Minibinder mutations at a helical surface of FliS

The binder covers a helical surface of FliS, a flagellar secretion chaperone from Bacillota. Leucine, isoleucine, methionine and aromatic side chains make much of this surface hydrophobic, with small glycine and alanine residues along one stretch and polar and charged groups among them. All structures and changes in binding described here come from a computational model that evaluates predicted interfaces, not from measurement.

Target sequence: MSVYNPYQQYKQTQISTASQGSLILMLYDAALRNLRIAIESVNHKKGNDAHNALLRAQDIVSELNIAPNMEAGDIAQNLRKLYTYMYTRLVEANVKKDAQIIEEVLGLMSGLQEAWAGIIRKQKSIPVQGGYDGGI

Starting binder, 65 residues: MLTLEEAAEVYRGLVRQFAERLRGNPGGDEIERAAERAERREFSSIPEVFDALAEFLRELAEYLR

Backbone model:
């Protein structure tokens, strides 16, 4: 359960001290970990393990869409469309047990994580997920 | 389902929205020029759109220092 949704565990432990950017990066880490598990599981014909890892990754992508940002900013609205694309690809990967689709999404999320990490470390005032209360 | 054209429109919107939010920031002129280059990108696949966005955000981070 706690490994399954690390955002909830992270939020519980870090809410008084952590920035929204740190929460977002932790969600990316968790999603990537589950995608790697899913790829390995598909490659070793472990369908149940692949299914569970993909469901965990899908849930984490859904959290990126909604949980820390309850209001739609213009940036958040556009990011939501990209996260929805990734979610949909993971659903297809799960139906087909297609490791190539999982690898596609892993690559997309890895690139975005690296980019977000650079911004968050250098300028916390930039909205990562369209949070307006977090400032500029 | 997100089409390639829709993904490209999302990308261009994000590029403009980030540049607008950072106008007046130290490095904002460089960010504006980066946004102008990024908006001219053409894509042959949705993964290419995601890669271009990641590249823009990394470039943005360079100018925020």
């Amino acid at each position: 359960m706690s490994v399954y949704n690390p955002y909830q565990q992270y939020k519980q432990t870090q809410i008084s001290t952590a920035s929204q950017g740190s929460l977002i990066l932790m969600l990316y880490d968790a999603a990537l970990r589950n995608l790697r598990i899913a790829i390995e599981s598909v490659n070793h014909k472990k369908g149940n393990d692949a299914h569970n890892a993909l469901l965990r990754a899908q849930d984490i992508v859904s959290e990126l869409n909604i949980a820390p940002n309850m209001e739609a900013g213009d940036i958040a609205q556009n990011l939501r469309k990209l996260y929805t694309y990734m979610y949909t690809r993971l659903v297809e990967a799960n139906v087909k047990k297609d490791a190539q689709i999982i690898e596609e999404v892993l690559g997309l999320m890895s690139g975005l994580q690296e980019a977000w990490a650079g911004i968050i470390r250098k300028q916390k005032s930039i909205p990562v997920q369209g949070g307006y209360d977090g400032g500029i | 389902m997100l089409t390639l054209e829709e993904a490209a429109e999302v990308y261009r919107g994000l590029v403009r929205q980030f540049a607008e939010r950072l106008r007046g920031n130290p490095g904002g002129d460089e960010i504006e020029r980066a946004a102008e280059r990024a908006e001219r990108r053409e894509f042959s696949s949705i993964p290419e759109v995601f890669d271009a966005l990641a590249e823009f955000l990394r470039e943005l981070a360079e100018y925020l220092r």

The binder meets the target mainly through two helices. Helix 1 lies along target residues Asp74 to Leu82, while helix 3 reaches from target Tyr85 across Leu108 and Leu112 to Ile119. Each mutant is made from the best design so far and compared with it, and mutations always refer to the binder.

1. V10T, R58K and R65P. Val10 in helix 1 rests against target Asn78, Lys81 and Leu82, Arg58 in helix 3 touches target Ala115, and the terminal Arg65 has no steady partner. Predicted affinity rises sharply, and this mutant becomes the best design so far. Thr10 keeps the valine's neighbours, Lys58 adds a salt bridge to target Glu114, and Pro65 grazes target Lys122 and Gln123. The new charge pair is a plausible contributor, but the effects of the three mutations cannot be separated.

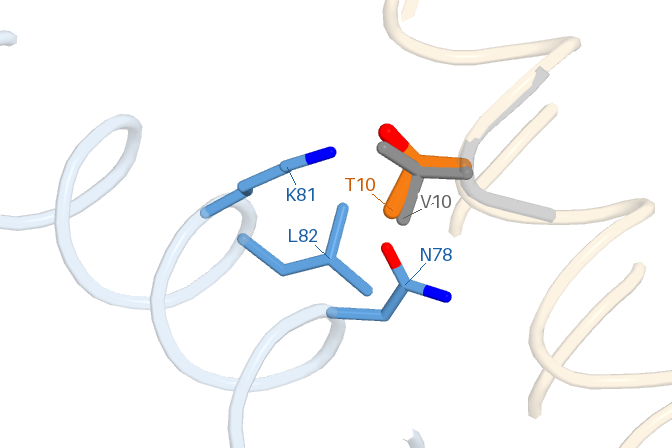
V10T beside target Asn78, Lys81 and Leu82, with the old side chain in gray, the new one in orange and target residues in blue. Throughout, dashed lines are the polar contacts of just the one model drawn; the text follows the consensus of the predictions, so the two can differ.

2. L14A, Q17Y and L64H. In helix 1, Leu14 sits against target Ile75, Asn78 and Leu79, while Gln17 touches target Asp74 and Ile75 and hydrogen-bonds to Asn78. Leu64, in the C-terminal tail, meets target Gln123 and Ile126. Predicted affinity falls steeply. The binder can no longer be placed with confidence, so its new contacts are unknown. Losing the leucines' hydrophobic bulk or the glutamine's hydrogen bond could be responsible.

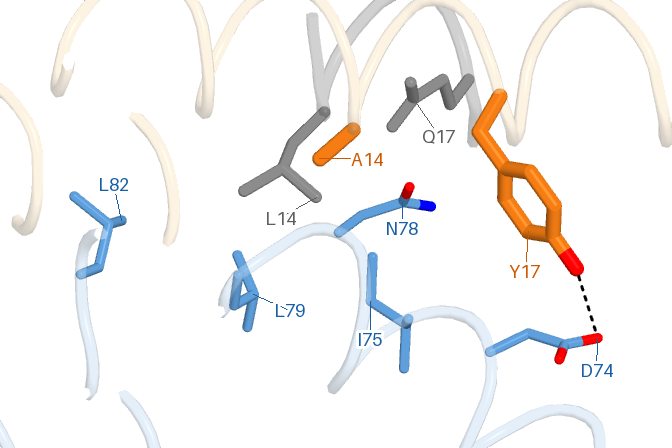
Q17Y and L14A with target Asp74, Ile75, Asn78, Leu79 and Leu82.

3. F50Y. Phe50 in helix 3 nestles among target Leu82, Tyr85, Met86, Leu108 and Leu112. Adding a hydroxyl brings a large fall in predicted affinity. The binder shifts, and Tyr50 retains only Leu82 and Tyr85 of those partners. This largely hydrophobic pocket probably has little room for the hydroxyl and repays little of the cost of removing it from water.

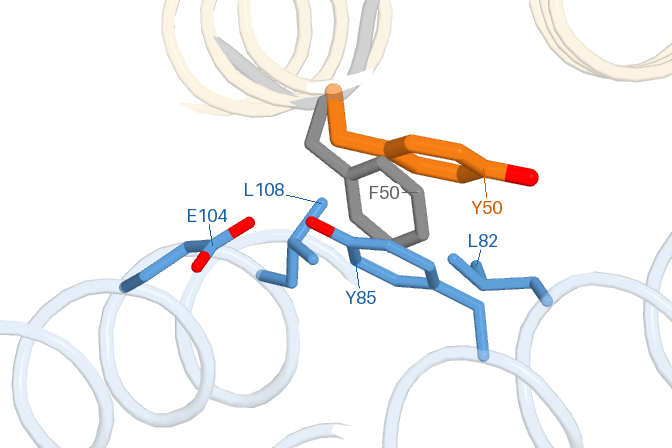
F50Y, with the old binder laid onto the new pose, near target Leu82, Tyr85, Glu104 and Leu108.

4. G13S, Q17M and R21I. All lie in helix 1, where Gly13 brushes target Asn78, Gln17 hydrogen-bonds to that same residue, and Arg21 leans on target Ile75 and Pro127. Predicted affinity falls far below that of the best design so far, and no reliable arrangement of the complex emerges. Methionine cannot reproduce the glutamine amide's hydrogen bonding, which may matter, though this mutant alone cannot single out a cause.

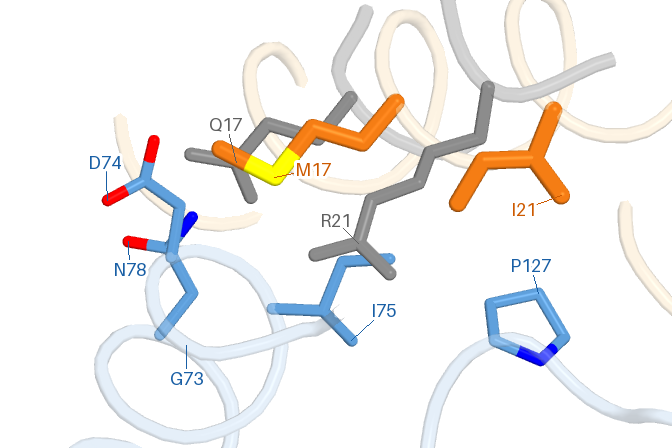
R21I and Q17M with target Asp74, Ile75, Asn78 and Pro127.

5. Q17R. Gln17, which lies against target Asp74 and Ile75 and hydrogen-bonds to Asn78, now changes alone. The result is a steep fall in predicted affinity. Arg17 forms a salt bridge with target Asp74, but the binder moves and this position loses its hold on target Ile75 and Asn78. The shorter, neutral amide appears to fit here in a way that a new charge pair cannot make up for.

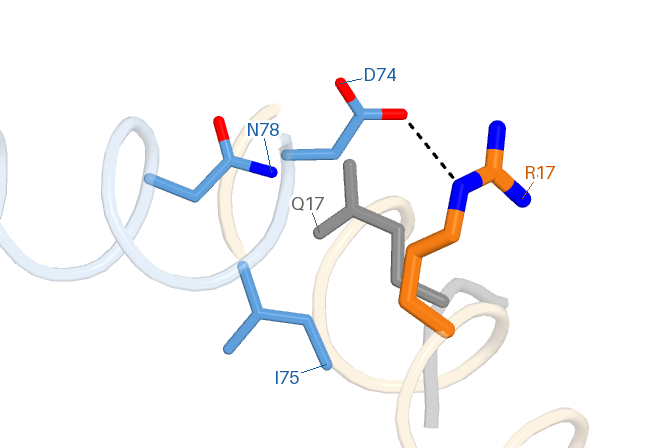
Q17R beside target Asp74, Ile75 and Asn78.

6. A54Y. Ala54 in helix 3 sits directly against target Gly111. With tyrosine here, predicted affinity falls heavily. Tyr54 still touches Gly111, reaches target Glu114 and Ala115, and hydrogen-bonds to the glutamate, yet binder Leu53 loses contact with target Leu112. Alanine opposite glycine lets helices approach closely, and a large ring probably disturbs that fit despite making contacts of its own.

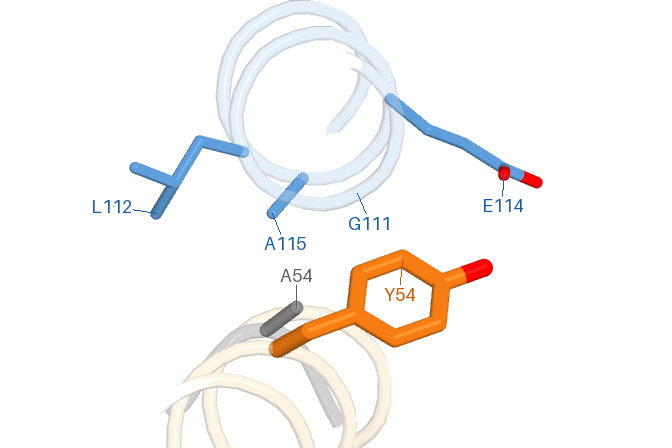
A54Y with target Gly111, Leu112, Glu114 and Ala115.

7. F50L. An aliphatic side chain replaces the ring lying among target Leu82, Tyr85, Met86, Leu108 and Leu112. Predicted affinity falls by a wide margin. Leu50 does not reach Met86 or Leu112, and binder Leu2 comes away from target Tyr85. Hydrophobicity alone seems insufficient, since leucine lacks the size and flat shape of phenylalanine.

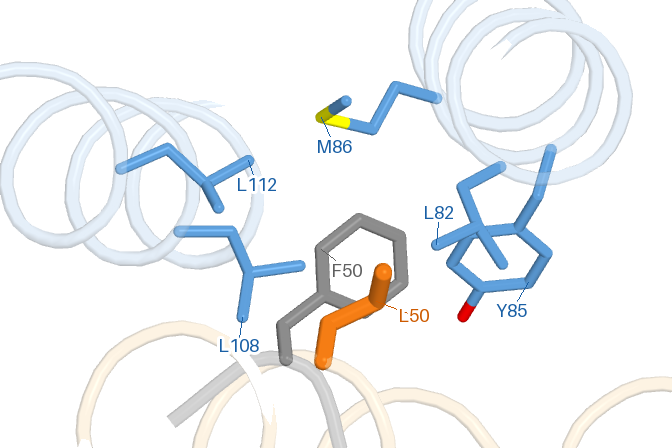
F50L among target Leu82, Tyr85, Met86, Leu108 and Leu112.

8. R21I. Arg21 in helix 1 touches target Ile75 and Pro127; its salt bridge to target Asp74 in the starting design is absent from the best design so far. Predicted affinity rises, and the mutation is carried forward. Ile21 rests on target Ile75, a nonpolar neighbour that probably suits a compact hydrophobic side chain better than a long, charged one. The fall in mutant 4 therefore points to G13S, Q17M or the combination, rather than to R21I by itself.

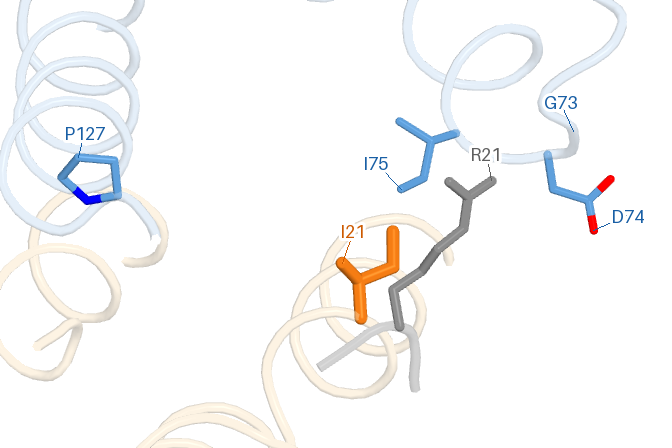
R21I near target Gly73, Asp74, Ile75 and Pro127.

9. L2A, L14W and L64F. Leu2 in the N-terminal loop touches target Tyr85, and Leu14 lies against target Ile75, Asn78 and Leu79. Leu64 now rests on target Lys122 and shares a backbone hydrogen bond with it. There is a large fall in predicted affinity, and the binder's placement becomes uncertain. Tryptophan may be too bulky for position 14, but the changes at either end of the chain could also contribute.

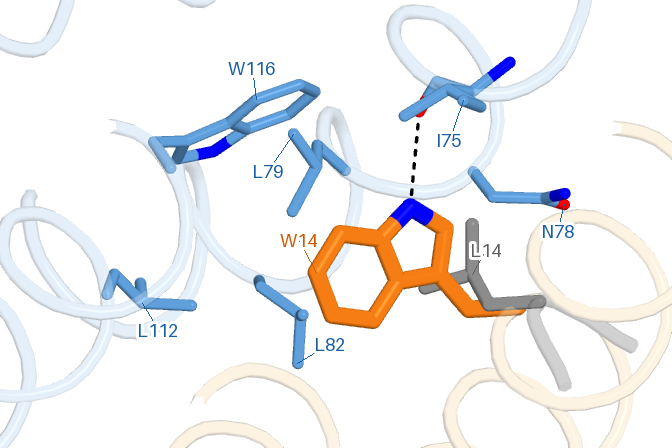
L14W with target Ile75, Asn78, Leu79, Leu82, Leu112 and Trp116.

10. N25H. Asn25 lies in the loop after helix 1 and makes no lasting contact with the target. Predicted affinity falls sharply. His25 makes none either, so the contacts do not explain the result. An effect on the shape of the binder's own loop is one possibility.

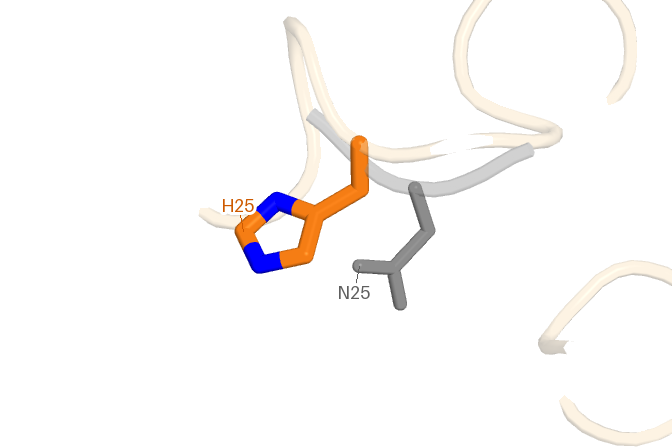
N25H, with no target residue close enough to be drawn.

11. F50Y. This time the mutation is made in the design carrying Ile21, with Phe50 still surrounded by target Leu82, Tyr85, Met86, Leu108 and Leu112. Once again predicted affinity falls steeply, now without a dependable model of the complex. Agreement across the two backgrounds supports the idea that the pocket accommodates a hydroxyl poorly.

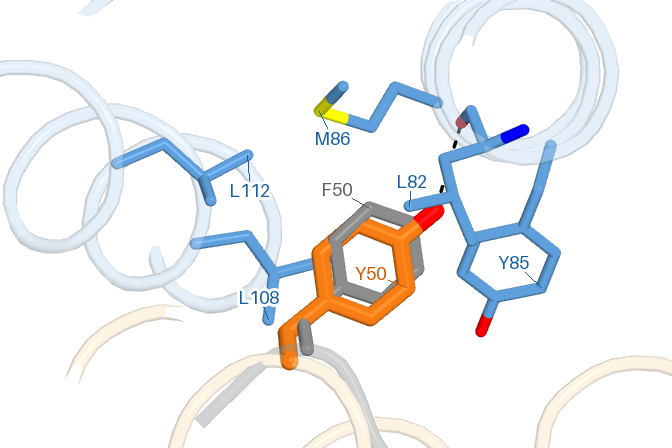
F50Y among target Leu82, Tyr85, Met86, Leu108 and Leu112.

12. K58F, L64E and P65N. Lys58 pairs with target Glu114 and touches target Ala115. Leu64 has its contact and backbone hydrogen bond with target Lys122, which Pro65 only skims. Together the mutations cause a large fall in predicted affinity. Phe58 has no salt bridge and hardly reaches Ala115, Glu64 touches Lys122 without the hydrogen bond, and Asn65 stays marginal. Either lost polar interaction could account for part of the fall.

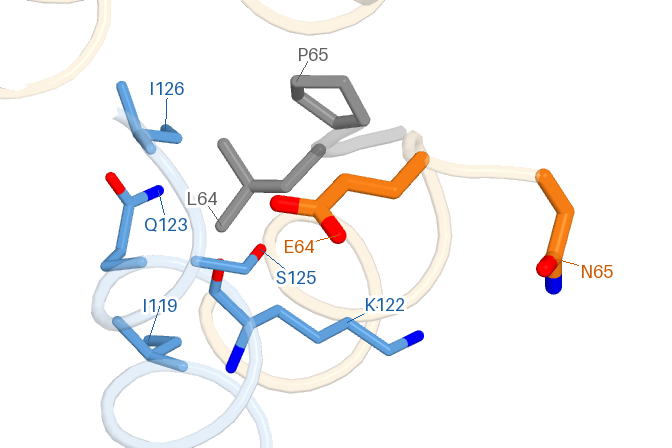
L64E and P65N near target Ile119, Lys122, Gln123 and Ile126.

13. G13D, D29E and L53F. Gly13 grazes target Asn78, Asp29 in helix 2 has no regular target partner, and Leu53 in helix 3 touches target Leu112. Predicted affinity is about unchanged, and the mutations are not kept. Asp13 and Glu29 remain as uninvolved as their predecessors, while Phe53 also reaches target Leu79 and Leu82. Binder Ala61 and Leu64 lose their backbone hydrogen bonds to target Lys122 and engage target Lys124, and binder Phe18 leaves target Trp116. These gains and losses may cancel.

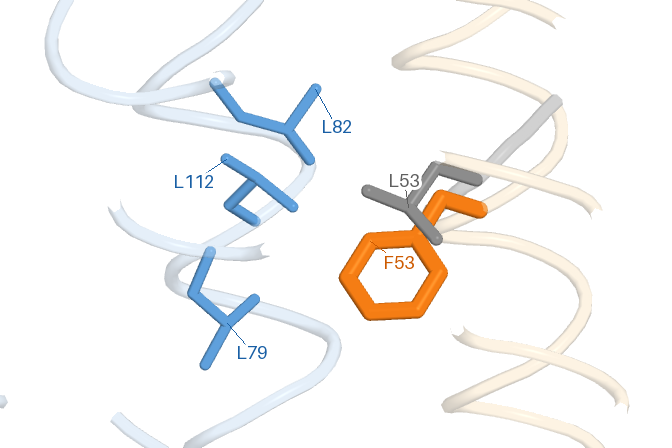
L53F with target Leu79, Leu82 and Leu112.

14. D51A. Asp51 in helix 3 makes only glancing contact with target Leu108. Predicted affinity holds roughly steady, so the best design so far stands. Ala51 has no consistent contact with the target, suggesting that this position contributes little even though it adjoins binder Phe50.

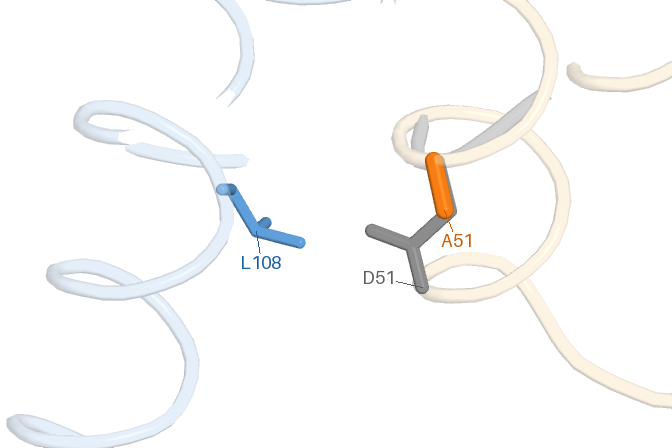
D51A beside target Leu108.

15. F43L, L53F and Y63L. Phe43 in the loop before helix 3 and Tyr63 at that helix's end do not steadily touch the target, whereas Leu53 meets target Leu112. Predicted affinity stays about level, and the mutant is set aside. Leu43 and Leu63 remain off the interface, and Phe53 again adds target Leu79 and Leu82. There seems to be room for a ring at position 53, although neither combination containing it shows a net benefit.

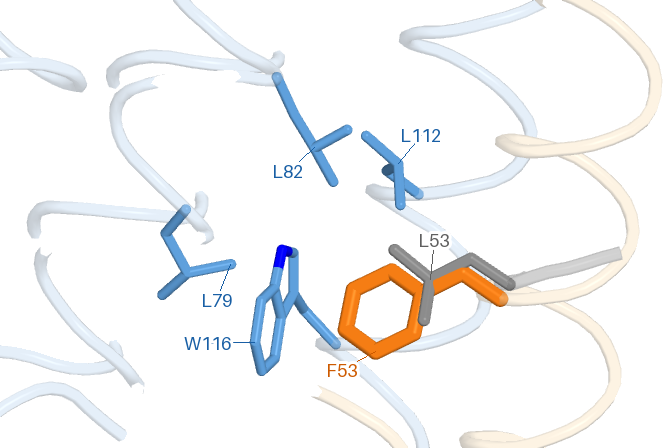
L53F with target Leu79, Leu82, Leu112 and Trp116.

16. L2M. Leu2 in the N-terminal loop leans on target Tyr85. The swap leaves predicted affinity much as it was, and leucine is retained. Met2 keeps that contact and extends to target Lys81. At this edge of the interface, either hydrophobic side chain probably covers the tyrosine adequately.

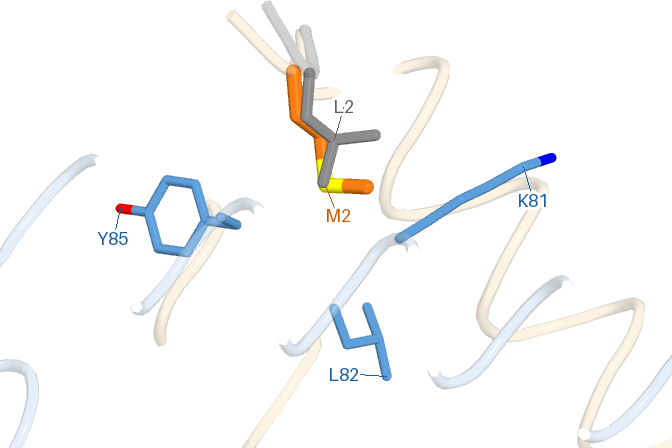
L2M near target Lys81, Leu82 and Tyr85.

17. I21V, A61Q and L64F. Ile21 touches target Ile75, and Ala61 in helix 3 lies against target Gly118 and Ile119. Both Ala61 and Leu64 share backbone hydrogen bonds with target Lys122. Predicted affinity falls a long way. Gln61 preserves the alanine's contacts, but Val21 scarcely reaches Ile75, and Phe64 only brushes Lys122, without the hydrogen bond. Looser contact at positions 21 and 64 is a possible cause, though a cost from the larger Gln61 cannot be excluded.

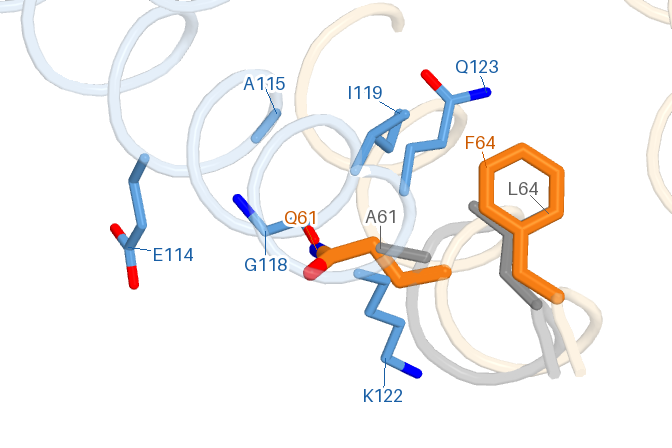
A61Q and L64F with target Ala115, Gly118, Ile119, Lys122 and Gln123.

18. F50M. A flexible side chain takes the place of the ring amid target Leu82, Tyr85, Met86, Leu108 and Leu112. A steep fall in predicted affinity follows. Met50 gains target Glu104 but loses Met86 and Leu112, and the binder settles differently. Its Thr10 leaves target Lys81 and Leu82, its Leu53 trades target Leu112 for Leu82 and Leu108, and its Phe18 picks up target Ile119. The phenyl ring apparently helps to set the position of both binding helices.

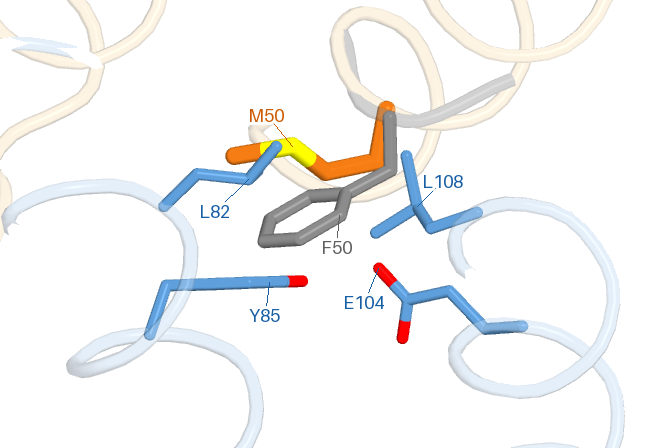
F50M, with the old binder laid onto the new pose, near target Leu82, Tyr85, Glu104 and Leu108.

19. L64Y. Leu64 in the tail lies against target Lys122, with a backbone hydrogen bond between them. Predicted affinity falls greatly. Tyr64 instead meets target Lys124 and Ile126; elsewhere, binder Phe18 loses target Trp116 and binder Met1 gains target Tyr85. The larger ring may draw the tail into a less favorable position. The lost hydrogen bond is unlikely to be the whole reason, since mutant 13 loses it with little net effect.

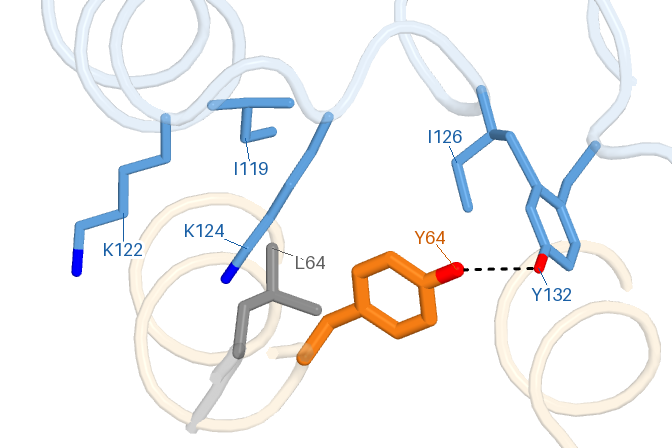
L64Y with target Ile119, Lys122, Lys124, Ile126 and Tyr132.

The best design overall is mutant 8, which carries V10T, R21I, R58K and R65P. Its predicted affinity is far above that of the starting binder, and its interface is modelled with confidence.

Final sequence: MLTLEEAAETYRGLVRQFAEILRGNPGGDEIERAAERAERREFSSIPEVFDALAEFLKELAEYLP

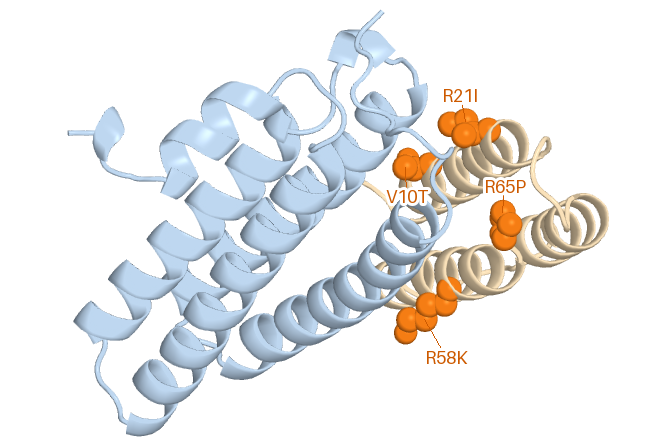
The whole final complex, with the target in pale blue, the binder in pale orange and the side chains that differ from the start as orange spheres.

Against this surface, the predictions most clearly favor phenylalanine at binder position 50, filling the pocket formed by target Leu82, Tyr85, Met86, Leu108 and Leu112. Tyrosine, leucine and methionine each lower predicted affinity sharply. Further along helix 3, they favor a small residue, alanine, at position 54 opposite target Gly111. The best design also pairs Lys58 with target Glu114, although that mutation is never tested alone. In the tail, leucine is preferred to tyrosine at position 64, beside target Lys122.

On helix 1, the predictions favor a neutral amide, Gln17, hydrogen-bonded to target Asn78, and a hydrophobic Ile21 against target Ile75. A medium-sized hydrophobic residue such as Leu14 also looks worth keeping, though the evidence comes only from combined mutations. Binder positions 2 and 51, and apparently 53, tolerate the substitutions tried without a predicted gain. The changes to avoid are replacing Phe50, putting a large ring at position 54 or 64, trading Gln17 for arginine, and placing histidine at loop position 25. An added salt bridge or hydrogen bond does not raise predicted affinity in these mutants when it comes at the expense of the existing fit.